# Reading a minibinder's interface with chorismate mutase

A proline sits where a loop of the target gives way to a helix rich in charged side chains. That loop and helix form most of the binding site on this chorismate mutase from Actinomycetes, and an 89-residue minibinder lays two helices against them. Every structure and binding outcome here is a computed prediction, with no measurement behind it.

Target sequence: MTGSTGPHQMTDIRDAIDSLDTRIVALIGERQRWVERAATAKRGQDTGAVRAPARVEQVISKVRALAEKADASPEVVEATYRAMIGAFIELELREHSGEGTPGSVPGSAAGSAAEGNPASASA

Starting binder: GEEEKARYRRMKAAVREQIEELSAAMDKEDARFEGMLAEAFAAHKGGDPGAKERIKTIQAEYQKMRDEVAEMFKSKMRQIDELNRLIKA

Predicted complex (target, then binder):
């Protein structure tokens, strides 16, 4: 009849959140790998400079609907996904801008593949 | 009352169906534009002097379509939010 009350409840809550964080990070990693595959595939298709604002909004509308089904705040899920997609886009740009020089010249002047934004991270 | 909230729920379901239709239409248009770009880029590699201008035209039309669809998604999501408020009221 010891310290199994109050302090146990907070420990259990912390452990549950830590467990969820582990799962969330693993899923973010899995999503990242699929997004990278999509980006590679789109470079092979050479869609050029077309940005993906519609694809982002398509994903956001889908995850907001998923949030309602899961009894989660659509506003929280949207903010999370917009930040995550933005970070994936930045990561893709860094990994494929290996020159390190602002205003890269050779790739932007060469064939059609060098003109555009990277493919959308929302695949 | 409950009858009015039932009506709002039906309206919300209709808007979600419109979102699904918009999503399917966008996927179809993406495939069409990607096909046209693939053909134009291949023609450019083959030396067709008009291909570069066609690529620019297709990219501009594709961007316009994507911008318009993005605004349509945002509009539909606002409608969902308003209906949710009315159902909870």
């Amino acid at each position: 009849m010891t310290g199994s009350t109050g302090p146990h409840q907070m420990t259990d809550i912390r452990d549950a959140i830590d467990s969820l964080d582990t799962r969330i990070v693993a899923l973010i990693g899995e999503r990242q790998r699929w997004v990278e595959r999509a980006a590679t595939a789109k470079r092979g298709q050479d869609t050029g400079a077309v940005r993906a604002p519609a694809r982002v909004e398509q994903v956001i509308s889908k995850v907001r609907a998923l949030a309602e089904k899961a009894d989660a705040s659509p506003e929280v899920v949207e903010a999370t996904y917009r930040a995550m997609i933005g970070a994936f886009i930045e990561l893709e740009l860094r990994e494929h801008s290996g020159e390190g020089t602002p205003g890269s010249v050779p790739g932007s002047a060469a064939g059609s593949a060098a003109e555009g934004n990277p493919a959308s991270a929302s695949a | 009352g409950e009858e009015e909230k039932a009506r709002y729920r039906r309206m919300k379901a209709a808007v979600r169906e419109q979102i699904e239709e918009l999503s399917a239409a966008m996927d179809k248009e993406d495939a069409r534009f990607e096909g046209m770009l693939a053909e134009a880029f291949a023609a450019h590699k083959g030396g067709d002097p008009g291909a570069k201008e066609r690529i620019k035209t297709i990219q501009a039309e594709y961007q316009k379509m994507r911008d318009e669809v993005a605004e349509m998604f945002k509009s539909k999501m606002r409608q969902i939010d308003e209906l949710n408020r009315l159902i909870k009221a």

The proline is the target's Pro53. Each variant is made from the best design so far and compared with it, and the edits are always to the binder.

## D81F

Asp81, on the binder's second helix, forms a salt bridge with the target's Arg64 but lies near its like-charged Glu75. What happens with phenylalanine here?

Result: Predicted affinity falls sharply. No reliable pose emerges, so new contacts cannot be read. Losing the salt bridge and adding bulk probably cost more than relief from repulsion returns.

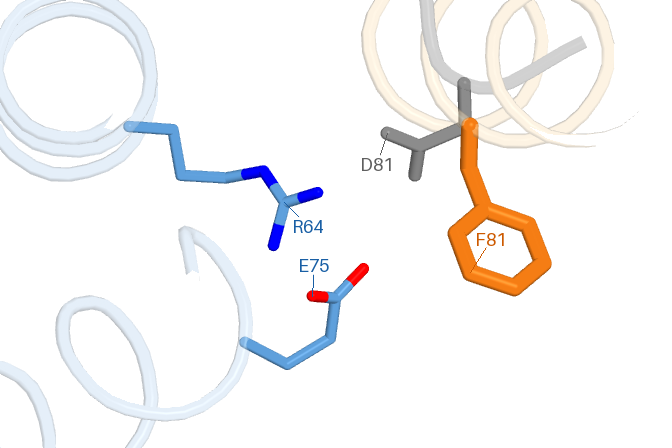
D81F beside target Arg64 and Glu75, with the old side chain gray, the new one orange and target residues blue. Only one of the repeated predictions is pictured each time, with dashes for its possible hydrogen bonds; the text goes by what most predictions agree on, which may be fewer bonds.

## K12I + D81L

The binder's Lys12, on the first helix, pairs with target Glu68, as Asp81 does with target Arg64. How do aliphatic side chains fare in their places?

Result: The pair is predicted to destabilize the complex severely, and the binder's placement becomes uncertain. Neither replacement can form a salt bridge, a likely cause, though their shares of the loss cannot be separated.

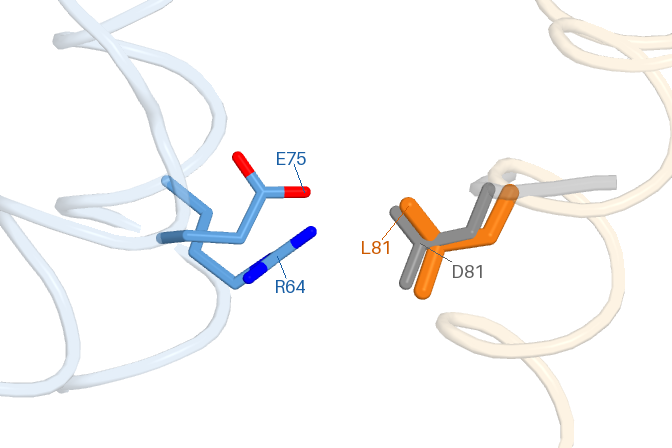
D81L with target Arg64 and Glu75.

## Q59K

Gln59, on the second helix, rests against Val50 in the target's loop. What does lysine do here?

Result: Predicted affinity holds about level, and the starting design stays. Lys59 also lies against Val50, suggesting that the contact uses the methylene groups both side chains share.

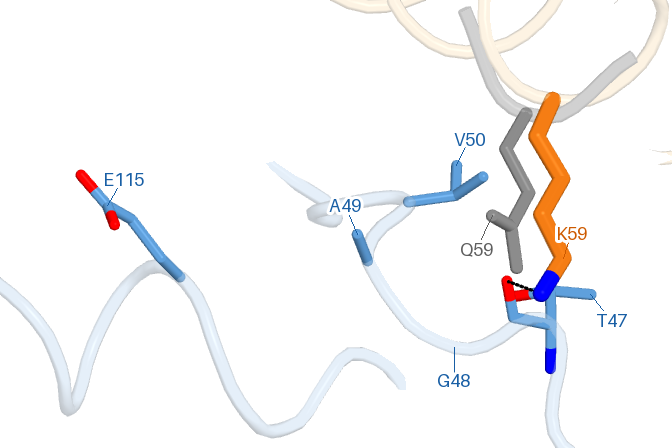
Q59K beside target Thr47, Gly48, Ala49 and Val50.

## E34N + F73A

The binder's Glu34, on the first helix, only grazes target Lys42 and Gln45, while Phe73, on the second, lies against target Glu57 and Gln58. What follows from shortening both?

Result: This is expected to hurt badly, and the model finds no dependable pose. Removing the broad aromatic surface is the likelier cause, since Glu34 touches so little, but neither edit is tested alone.

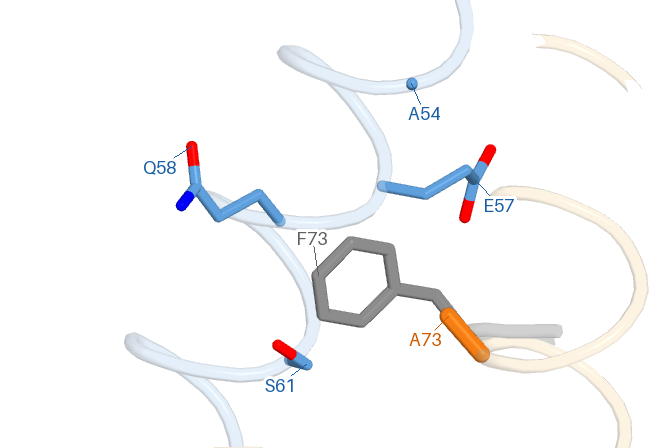
F73A with target Ala54, Glu57, Gln58 and Ser61.

## E34T

What if only the binder's Glu34 changes, giving up its glancing approach to target Lys42 and Gln45 to become threonine?

Result: The edit is expected neither to help nor to hurt, and is not kept. Thr34 has no lasting target contact, and the binder's Gln59 and Tyr62 leave target Val50. These contacts apparently contribute little.

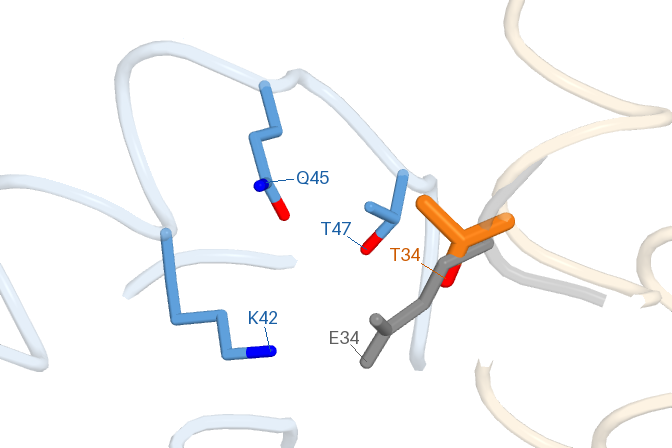
E34T near target Lys42, Gln45 and Thr47.

## M26Y + D67W

Met26, on the binder's first helix, sits against target Ala54, Arg55 and Gln58. Asp67, on the second, just brushes target Arg51 and Pro53. How do two aromatic rings fare?

Result: Predicted affinity rises, and this becomes the best design so far. Tyr26 keeps methionine's partners, and Trp67 settles against Pro53. The binder's Ser23 gains a backbone hydrogen bond with target Gln58, although packing at target Thr47 and Val50 is lost. Aromatic faces suit proline rings and the carbon stems of long polar side chains, so either edit could contribute.

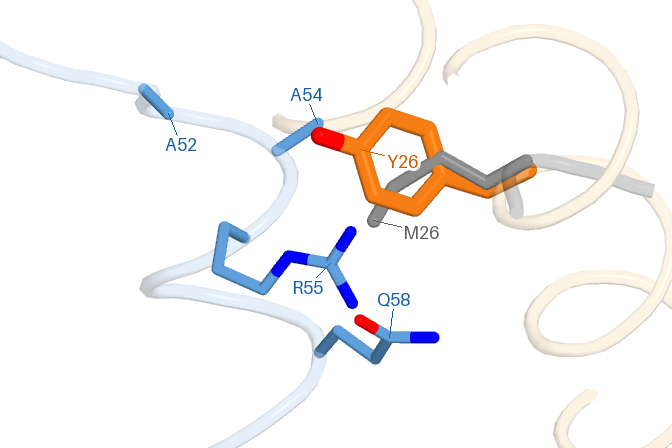
M26Y with target Ala52, Ala54, Arg55 and Gln58.

## R66Q

Arg66, on the binder's second helix, now lies against target Ala52 and Pro53. What does the shorter, neutral glutamine do at this junction?

Result: It is predicted to stabilize the complex greatly, and is carried forward with M26Y + D67W. Gln66 keeps that packing and hydrogen-bonds to the backbone of target Ala54. The binder's Gln59, Tyr62 and Gln63 close onto target Val50, while its Asp27 and Asp30 lose their salt bridges to target Arg55.

A helix's first turn exposes backbone NH groups, which an amide oxygen can satisfy. Removing positive charge may also matter, since in the starting design Arg66 sits near target Lys42 and Arg55.

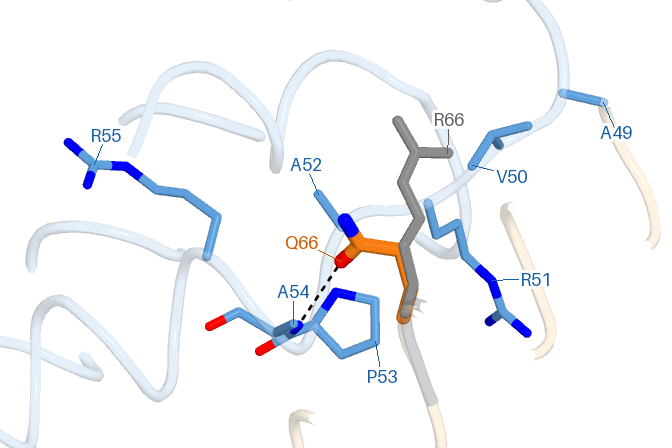
R66Q beside the target stretch from Ala49 to Arg55.

## F41Y

Phe41, on the binder's first helix, leans on Asp46 in the target's loop. Does adding a hydroxyl matter?

Result: Predicted affinity scarcely moves, so phenylalanine stays. Tyr41 makes the same contact, and its hydroxyl seems to find no partner.

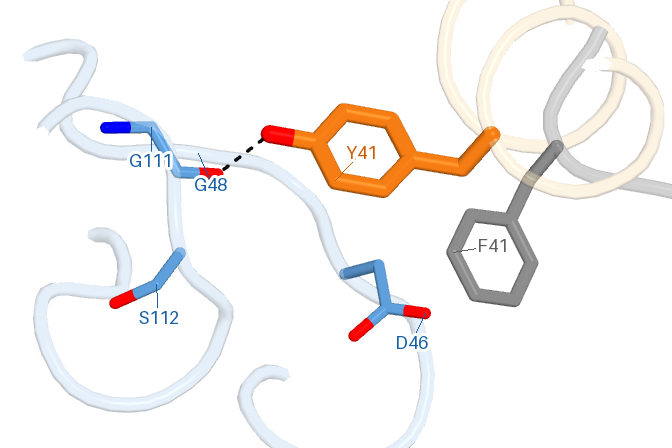
F41Y near target Asp46 and Gly48.

## W67I + A70W

The binder's Trp67 and Ala70 both touch target Pro53. What if the large ring moves a turn along the second helix, leaving isoleucine behind?

Result: The swap is expected to hurt and is dropped. Ile67 makes no stable contact, while Trp70 covers target Pro53, Ala54 and Glu57. The salt bridges to target Arg55 return, but some packing at target Val50 and Arg64 goes, and binder Lys74 nears the like-charged target Arg82. Bulk at position 70 may disturb the fit, though the lost ring at 67 could also contribute.

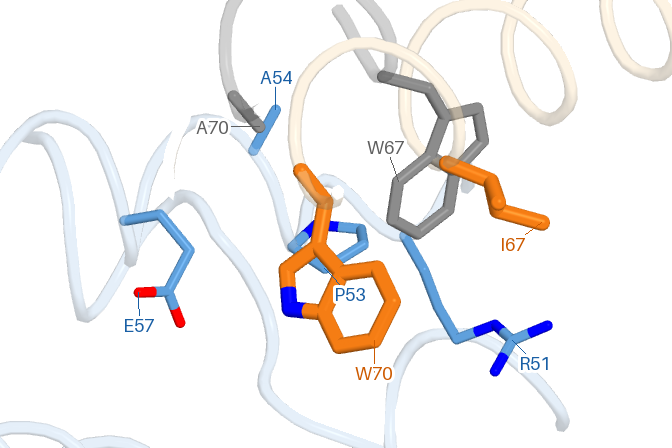
W67I + A70W with target Arg51, Pro53, Ala54 and Glu57.

## F73D + K74M

The binder's Phe73 spans target Glu57, Gln58 and Ser61, and its neighbour Lys74 also touches Glu57. How do aspartate and methionine compare?

Result: Predicted affinity falls steeply. Both new residues touch only Glu57, the pose shifts, and binder Ser23 and Asp27 lose their hydrogen bonds to Gln58. Trading a ring for an acid beside a glutamate, while removing a nearby positive charge, plausibly spoils both packing and charge balance.

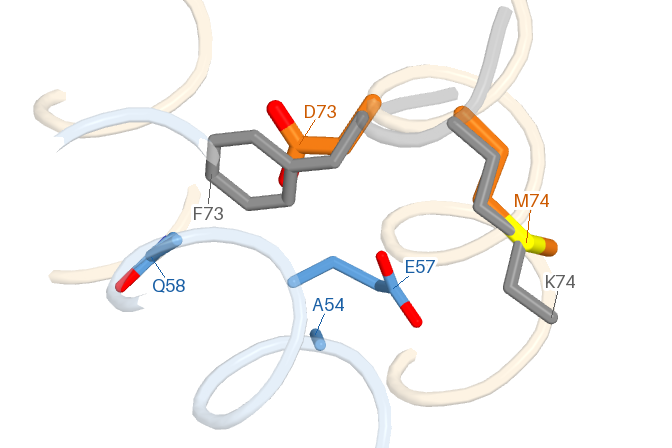
F73D + K74M with target Ala54, Glu57 and Gln58.

## E34L

In the best design so far, Glu34 forms a salt bridge with target Lys42. What happens when leucine replaces it?

Result: The complex is predicted to be about as stable, and Glu34 stays. Leu34 skims target Lys42, Thr47 and Val50. Binder Phe41 reaches target Gly48 and binder Lys45 pairs with target Asp46, while some packing at target Val50 and Arg51 disappears. Either the original bridge is worth little or these changes offset it.

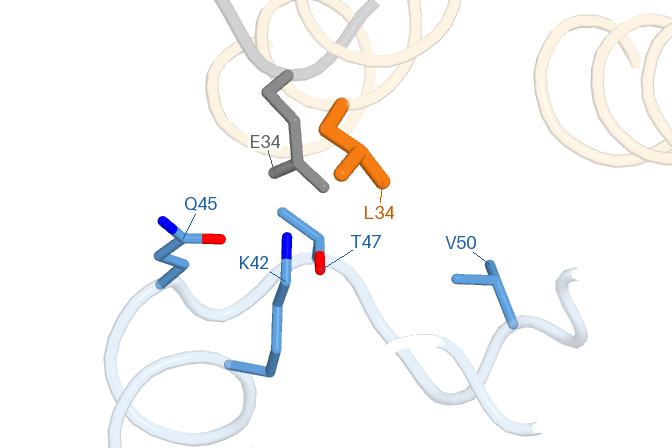
E34L near target Lys42, Gln45, Thr47 and Val50.

## E34Q + W67D

The binder's Glu34 pairs with target Lys42, and its Trp67 covers target Pro53. What comes of an amide at 34 and a return to aspartate at 67?

Result: Predicted affinity is essentially unchanged, and neither edit is kept. Gln34 hydrogen-bonds to Lys42, and Asp67 forms a salt bridge with target Arg51. The tryptophan thus looks replaceable, perhaps because a charge pair compensates for its packing.

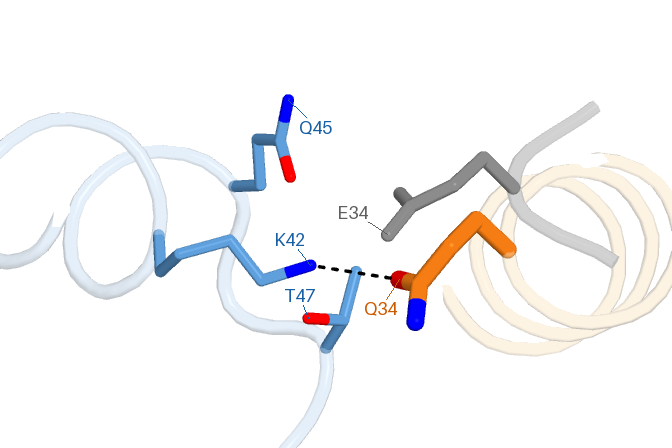
E34Q near target Lys42, Gln45 and Thr47.

## Q63E

Gln63, on the binder's second helix, lies along target Val50 and Arg51 and hydrogen-bonds to the latter's backbone. What does an acid of similar shape do?

Result: Little change in affinity is predicted, so glutamine remains. Glu63 holds no consistent target contact, and the contacts do not explain why that costs so little.

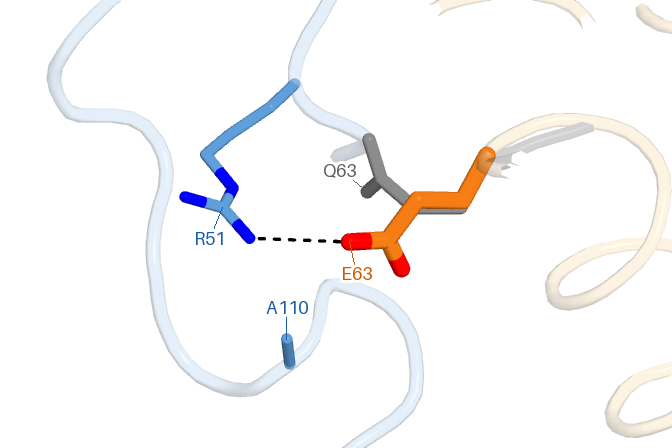
Q63E with target Arg51 and Ala110.

## K12T + D27L

On the binder's first helix, Lys12 pairs with target Glu68 and Asp27 hydrogen-bonds to target Gln58. How do threonine and leucine serve here?

Result: Together they are predicted to destabilize the complex. Thr12 loses touch with the target and Leu27 hardly reaches Gln58, although binder Phe41 picks up target Gly48. The missing polar interactions are the probable cause, with neither edit singled out.

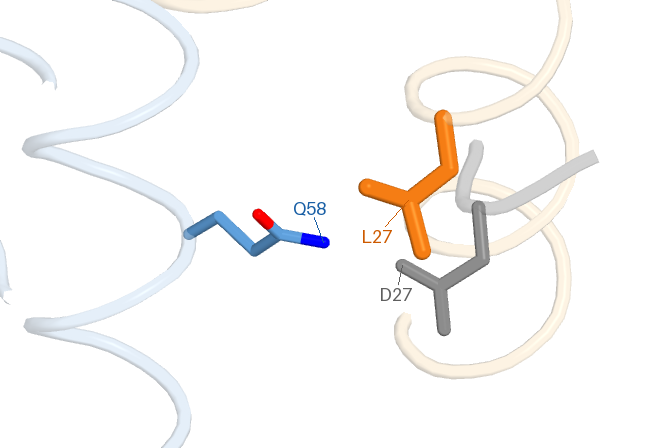
D27L beside target Gln58.

## E34Y

What if the binder's Glu34 exchanges its salt bridge with target Lys42 for a tyrosine ring?

Result: No real gain or loss is expected, and the edit is set aside. Tyr34 rests on target Gln45 and hydrogen-bonds to it. Elsewhere, packing grows at target Ala54 and thins at Val50 and Arg51. Position 34 appears to accept very different chemistries.

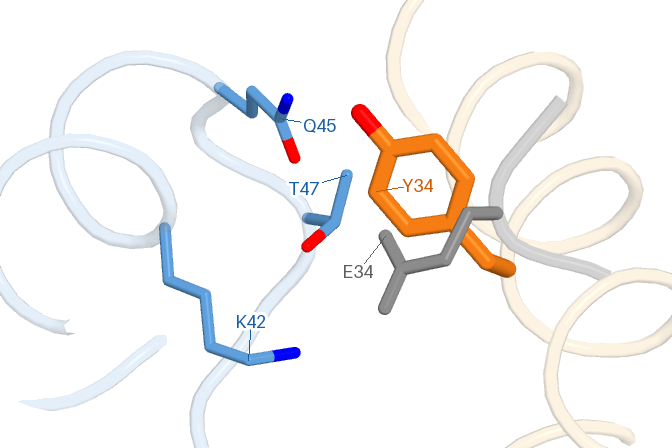
E34Y near target Lys42, Gln45 and Thr47.

## R16H + Q63S

Arg16, on the binder's first helix, touches target Ala65 and pairs with target Glu68, while Gln63 engages target Val50 and Arg51. What do shorter side chains do?

Result: Predicted affinity stays much the same, and the best design so far stands. His16 and Ser63 retain only faint contacts, while binder Phe41 gains target Gly48. The original interactions seem dispensable, though the contacts alone do not say why.

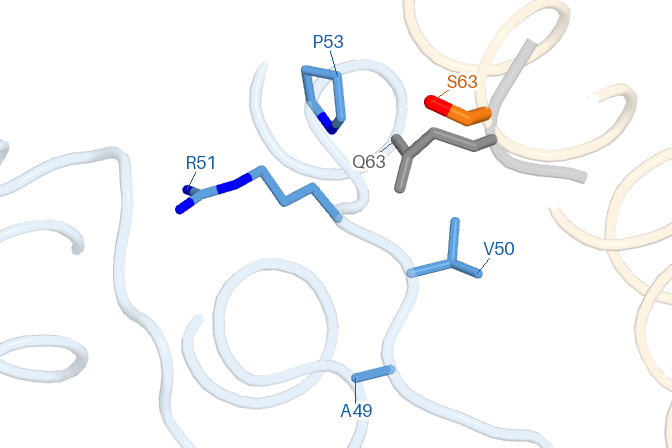
Q63S with target Ala49, Val50, Arg51 and Pro53.

## V69Y

Val69, on the binder's second helix, sits against target Ala54. How does the much larger tyrosine fare?

Result: The predicted effect is neutral, and valine stays. Tyr69 only brushes Ala54, so its extra bulk probably points away from the interface.

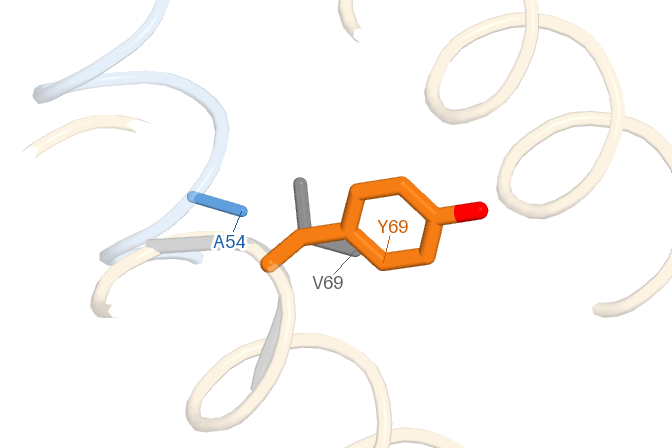
V69Y beside target Ala54.

## The design and its site

The best design overall carries M26Y + R66Q + D67W. Its predicted affinity is far above that of the start, and its interface is modelled with confidence.

Final binder: GEEEKARYRRMKAAVREQIEELSAAYDKEDARFEGMLAEAFAAHKGGDPGAKERIKTIQAEYQKMQWEVAEMFKSKMRQIDELNRLIKA

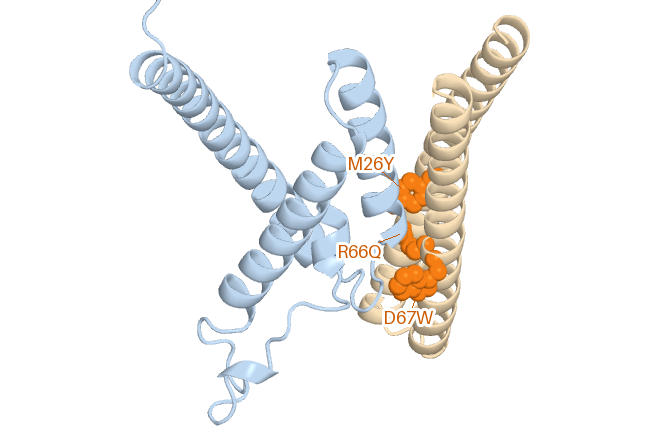
The whole final complex, with the target pale blue, the binder pale orange and side chains that differ from the start as orange spheres.

At the target's Pro53 junction, the predictions favor neutral glutamine over arginine at binder position 66, where it can hydrogen-bond to the backbone of target Ala54. This is the only gain traced to a single edit. They also favor aromatic rings at binder positions 26 and 67 as a pair, although aspartate at 67 does about as well alongside Gln34.

Along the target's helix, they favor an acid at binder position 81 facing target Arg64. Paired edits also point to keeping the binder's Phe73 and Lys74 against target Glu57, its Lys12 opposite target Glu68, its Asp27 beside target Gln58, and a small residue at 70. Binder positions 16, 41, 59, 63 and 69 tolerate the replacements tried, as does 34 whenever it is edited alone.

The predictions argue against hydrophobic replacements for Asp81, stripping the polar contacts at 12 and 27 together, moving the large ring from 67 to 70, and combinations that remove the ring at 73.